A minibinder for the J domain of diphthamide biosynthesis protein 4

The target was the J domain of diphthamide biosynthesis protein 4 from the fungus Gibberella zeae. The site was a largely helical surface bearing lysines, arginines, histidines, leucines and an aspartate.

Target sequence: THYQVLNITSALLDTQHDSTPLIKRAYHRALLRNHPDKVANSDPSSVFFTVDQITTALNVLSSPSARVAYDAAL

Starting minibinder, 74 residues: SPLSLPLLQRILMDLALQLPPEVFRAAVDDIFEQYARENAGNPAEPEAGNPEFIERQKAEMRRRGRELRRAAAQ

Backbone model:
Amino acid sequence: THYQVLNITSALLDTQHDSTPLIKRAYHRALLRNHPDKVANSDPSSVFFTVDQITTALNVLSSPSARVAYDAAL
Amino acid sequence: SPLSLPLLQRILMDLALQLPPEVFRAAVDDIFEQYARENAGNPAEPEAGNPEFIERQKAEMRRRGRELRRAAAQ
């Protein structure tokens, strides 16, 4: 899920008056965490996400209307 | 393991071509602030606690990002 990609929960986002700063910080952390240079030094069985997947998660979770549609489809 | 300065710089330079310029600049700022927080008091990263050093690194990464984008546009 997009939540797994950014390593955040819907409950956490729901605590925020404006979730955008929290999601942007999660996006930057995910870019670092999933970079090939960090992945190369990690357990090969670990699941890692691409820049495209991380960017999609940001765009969906940052948009209230997109997030509502996404959560409804889960 | 803690994020080292050389790894951080390498990751950011790779991202400079993958992200829009304004997104890259925001990532540089946030990621260096995270680096400073995570390495506060860490003797392996002694400059992480120096605000002037952190600001110089942000500026350097923004400059290298512009140079890299300019070279890629040739």

All structures were modeled, and the effects on binding are estimates that no experiment has tested. Each candidate was made from, and compared with, the baseline, the best design up to that point. Mutated positions always belong to the binder.

The first candidate changed A to D at position 26 and R to E at position 37, both in helix 2. Their original contacts were unknown because the starting design could not be placed reliably on the target. The pair was predicted to improve binding and became the baseline. Binder D26 formed a salt bridge with target K24, while binder E37 had no stable partner. The added negative charge probably suited this basic surface.

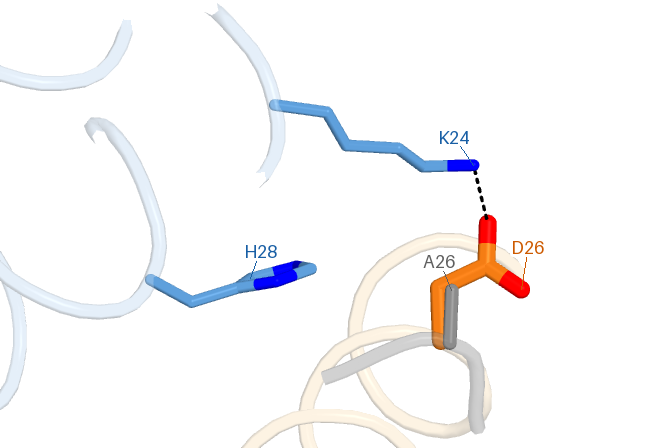
A to D at position 26 beside target K24 and H28, with the old side chain gray, the new one orange and target residues blue. Only one of the repeated predictions is pictured each time, with dashes for its possible hydrogen bonds; the text counts only contacts that most of the models share.

Next came G to A at position 65 and A to R at position 72, helix 3 sites without steady target contact. These mutations were computed to be favorable and were kept. Neither new residue engaged the target, but binder L15 gained contact with target H35, and binder D30 and E33 with target R25. A more stable helix may have helped indirectly.

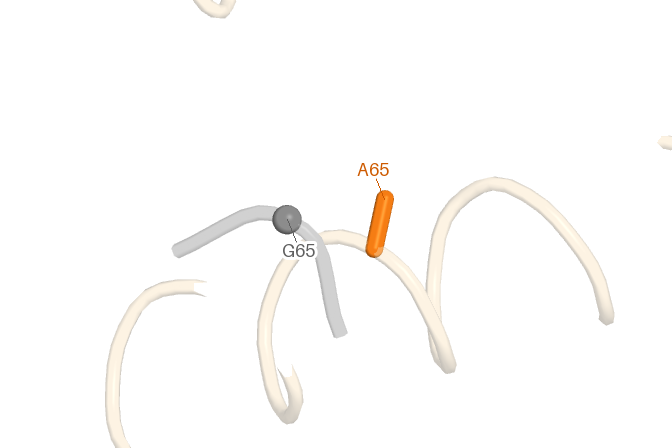
G to A at position 65, with no target residue nearby.

The third candidate combined L to N at position 7 with D to S at position 30. The leucine had rested against target D37, and the aspartate had bonded to target R25 and H28. Binding was predicted to weaken greatly, so the baseline stood. The serine kept only target H28, the asparagine had no partner, and binder L3, L15 and L19 lost packing. Losing both a salt bridge and nonpolar contact was the likely cost.

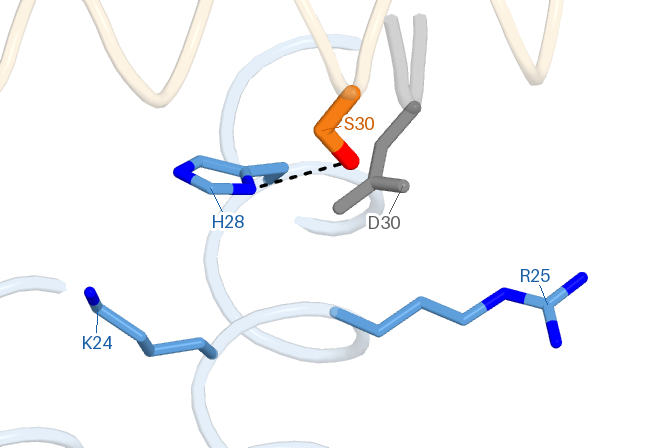
D to S at position 30, with target K24, R25 and H28.

A to L at position 27 was then paired with D to I at position 30. Both original residues lay against target H28, and the aspartate also paired with target R25. The combination was computed to be highly unfavorable and was dropped. No reliable complex emerged, perhaps because the larger nonpolar groups crowded the histidine and could not complement the arginine.

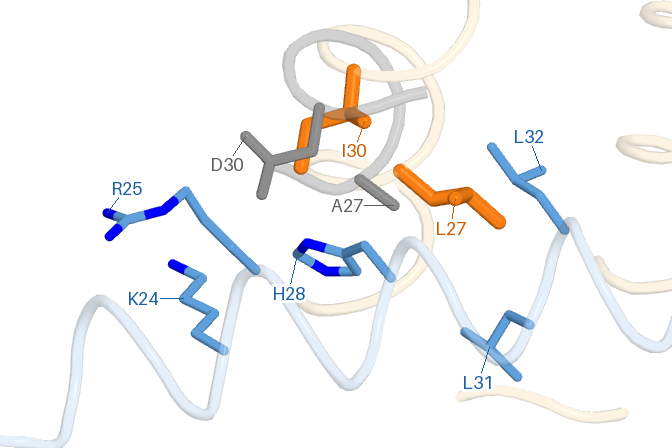
D to I at position 30 and A to L at position 27, with target R25, H28 and their neighbors.

The fifth candidate carried R to Y at position 10 and I to Q at position 31, replacing a salt bridge partner of target D37 and a packing partner of target L32. It was expected to reduce affinity sharply and was set aside. Its placement was uncertain, so lost charge pairing and lost hydrophobic contact were only possible explanations.

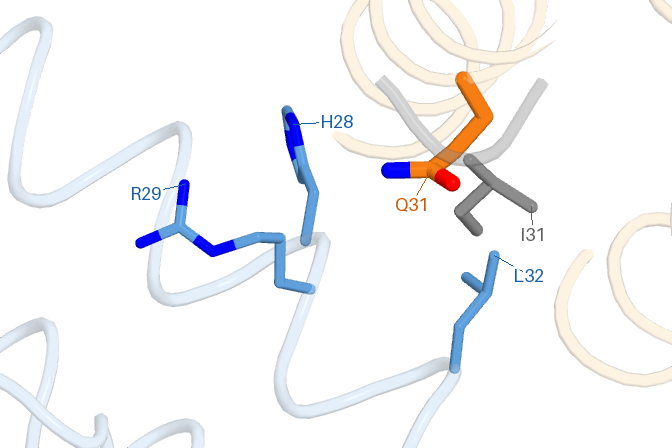
I to Q at position 31, near target H28, R29 and L32.

L to A at position 7 and E to W at position 38 altered the leucine touching target D37 and the glutamate paired with target K38. Predicted to impair binding severely, they were not retained. The alanine made no lasting contact, and the tryptophan lay on target L32 instead. Binder I31 gained target H28 while binder L15, L19 and D26 lost packing, suggesting a shifted, poorer fit.

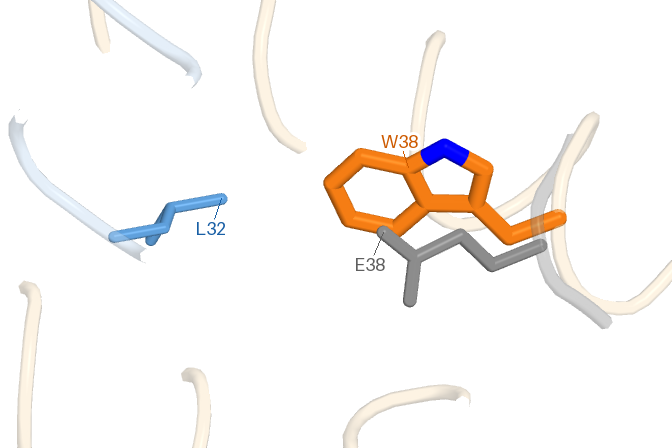
E to W at position 38 beside target L32, with the old binder superimposed on the new pose.

The seventh candidate introduced A to V at position 27, against target H28, and Q to E at position 34, where glutamine hydrogen-bonded to target R29 and touched target L32. It was computed to be strongly unfavorable, leaving the baseline unchanged. The valine still met target H28 and the glutamate formed a salt bridge with target R29, but position 34 lost target L32 and binder E38 lost target K38. The new ion pair apparently did not compensate.

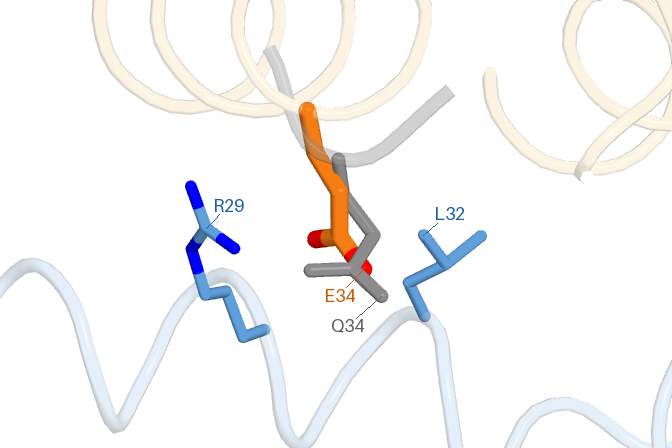
Q to E at position 34, with target R29 and L32.

In helix 1, R to E at position 10 accompanied I to W at position 11. The arginine had paired with target D37, and the isoleucine had nestled among target L32, H35, D37 and K38. The mutations were predicted to weaken binding markedly and were discarded. The glutamate found no partner, while the tryptophan reached target H35, P36, V51 and the L31 backbone. Binder L3 and L7 replaced D14 and L15 against target H35. Charge repulsion and extra bulk plausibly forced this rearrangement.

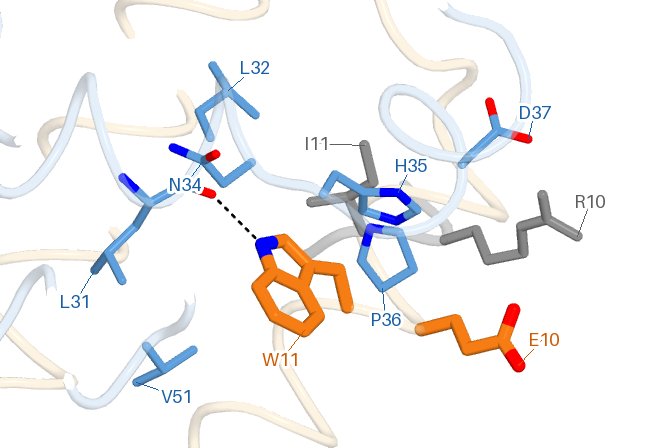
I to W at position 11 and R to E at position 10, with target residues including L31, H35, P36, D37 and V51.

The ninth candidate changed S to T at position 4 and E to L at position 47, loop sites with no persistent target contact. It was expected to enhance affinity and became the baseline. Both replacements also lacked partners, so the contacts did not explain the gain.

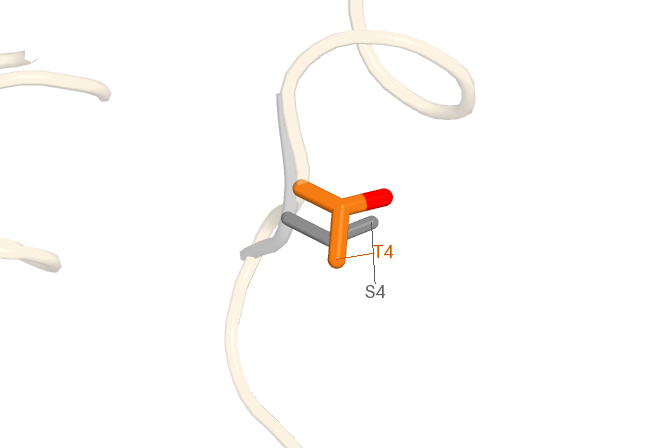
S to T at position 4, with no target residue close enough to show.

S to W at position 1 and A to N at position 27 followed. The serine had grazed target N41, and the alanine sat on target H28. This pair was predicted to impair binding greatly and was rejected. The binder had no dependable placement. Crowding at the histidine was conceivable, although the terminal tryptophan could also have been responsible.

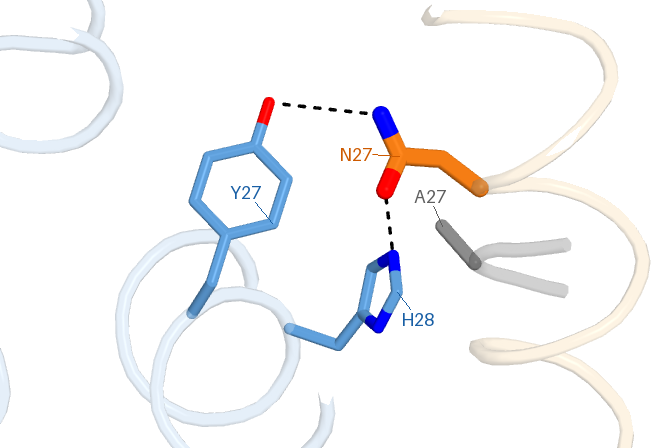
A to N at position 27, with target Y27 and H28.

The eleventh candidate joined A to L at position 27, facing target H28, with E to Y at position 38, the partner of target K38. It was expected to reduce affinity substantially and was not adopted. The leucine touched target H28 and L31, but the tyrosine held nothing, and binder I11, L19 and D30 each lost some packing. Displacement and the missing salt bridge may both have contributed.

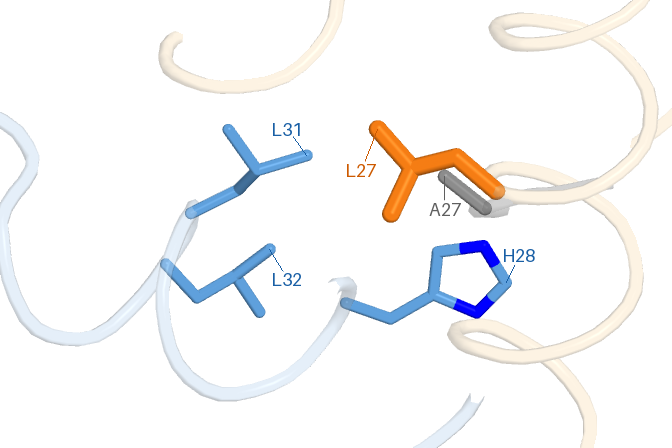
A to L at position 27, with target H28, L31 and L32.

R to D at position 25, in helix 2, and G to Q at position 49, in a loop, replaced residues with no steady hold on the target. They were predicted to strengthen binding and entered the baseline. Neither acquired a partner, although binder L7 now reached target N41. A more negative helix 2 may have improved long-range attraction to the site.

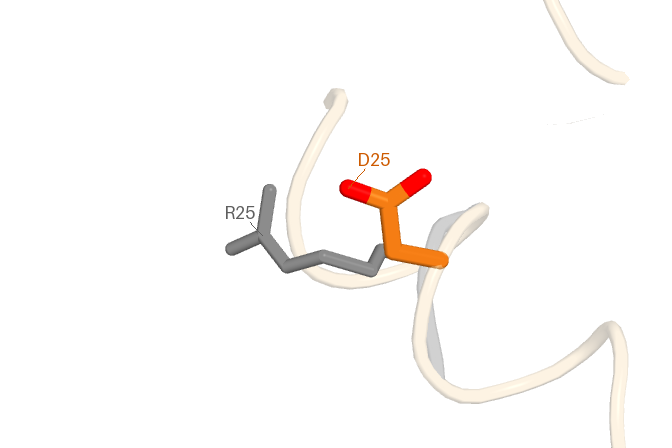
R to D at position 25, with no target residue in range.

The thirteenth candidate made two mutations, Q to K at position 18 and E to D at position 37. The glutamine brushed target V51, and the glutamate by now bridged target R25 and R29. The result was computed to be unfavorable, and the baseline remained. The lysine still skimmed target V51, while the aspartate held only target R29, probably being too short to span both arginines.

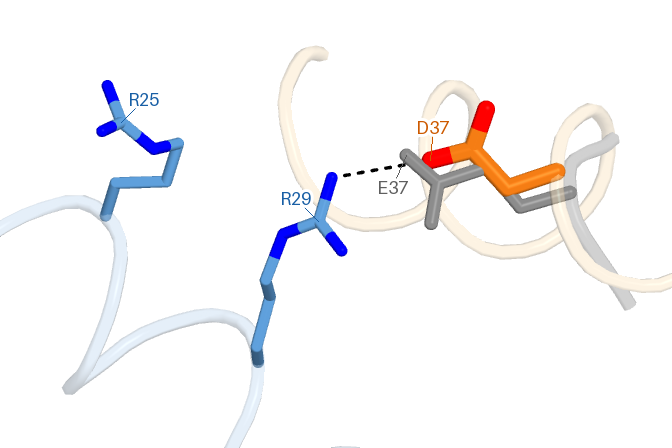
E to D at position 37, with target R25 and R29.

L to S at position 7 came with V to F at position 23. The leucine had contacted target D37 and N41, and the valine target Y27. Binding was predicted to weaken sharply, and neither mutation was kept. The serine scarcely reached target D37, and the phenylalanine lay on target L58. Binder R10 gained packing on target D37, but binder S1 and I11 lost contacts, suggesting that helix 1 had loosened.

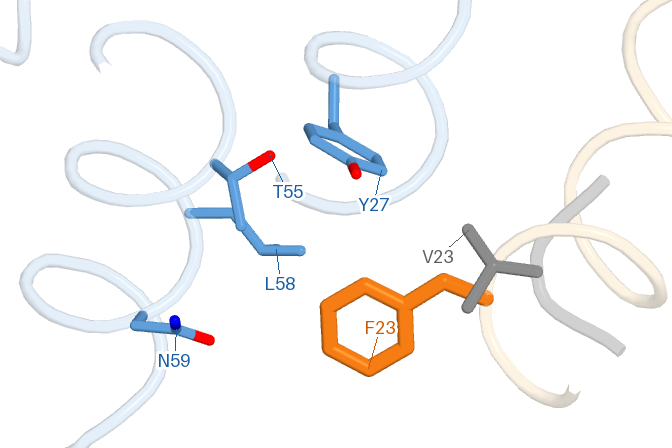
V to F at position 23, with target Y27, T55, L58 and N59.

The fifteenth candidate changed R to Y at position 10 and E to W at position 33, the salt bridge partners of target D37 and R25, respectively. Computed to be very unfavorable, it was set aside. The tyrosine leaned on target H35 and D37, the tryptophan had no stable contact, and binder S1, L3 and L7 lost interactions. Aromatic packing seemed a poor substitute for charge pairing.

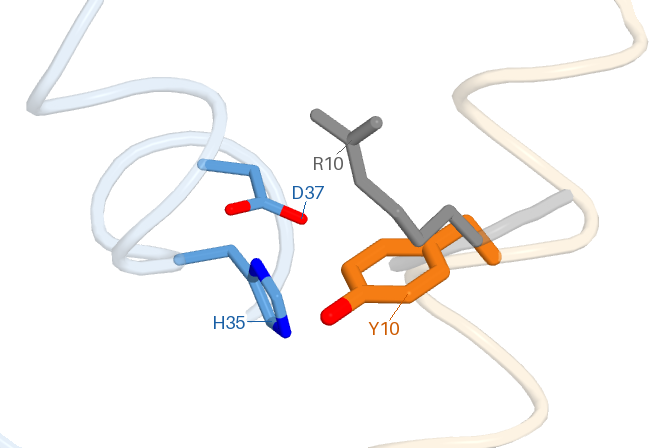
R to Y at position 10, with target H35 and D37.

I to V at position 11 was combined with Q to Y at position 18. The isoleucine lay among target L32, H35, D37 and K38, and the glutamine lightly touched target V51. The pair was expected to reduce affinity greatly and was dropped. No trustworthy complex remained to inspect. Valine may have underfilled its space, or tyrosine may have intruded on the fit.

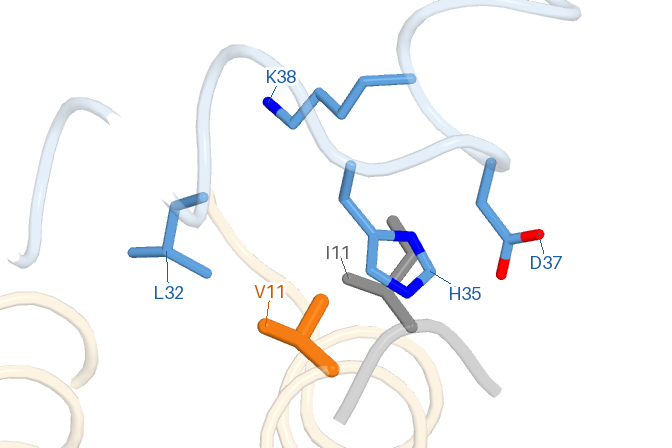
I to V at position 11, with target L32, H35, D37 and K38.

The best design was the twelfth candidate, which also carried the mutations of the first, second and ninth. It had a confidently modeled interface and was predicted to bind far better than the start.

Final sequence: SPLTLPLLQRILMDLALQLPPEVFDDAVDDIFEQYAEENAGNPAEPLAQNPEFIERQKAEMRRRARELRRARAQ

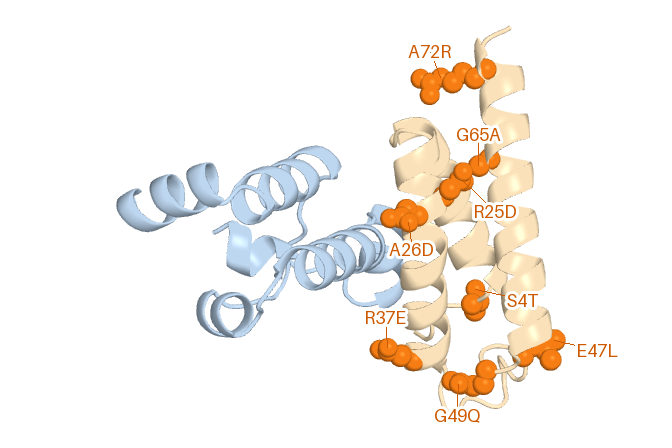
The final complex, with the target pale blue, the binder pale orange and side chains that differ from the start as orange spheres.

Overall, the predictions favored an acidic helix 2 facing the target's basic residues: binder D26 with target K24, binder D30 and E33 with target R25, a long glutamate at position 37 spanning target R25 and R29, and binder E38 with target K38. Binder R10 supplied the opposite charge for target D37, while binder D14 and D30 hydrogen-bonded to target H35 and H28, respectively. Aliphatic side chains provided much of the packing, with binder L3, L8, I11 and I31 around target L32, binder L7 against target D37 and N41, and the small binder A27 against target H28.

Because the mutations came in pairs, no individual effect was isolated. The predictions nevertheless argued against enlarging position 27, resizing position 11, replacing the leucine at position 7 with a small or polar residue, or trading salt bridges for aromatic bulk.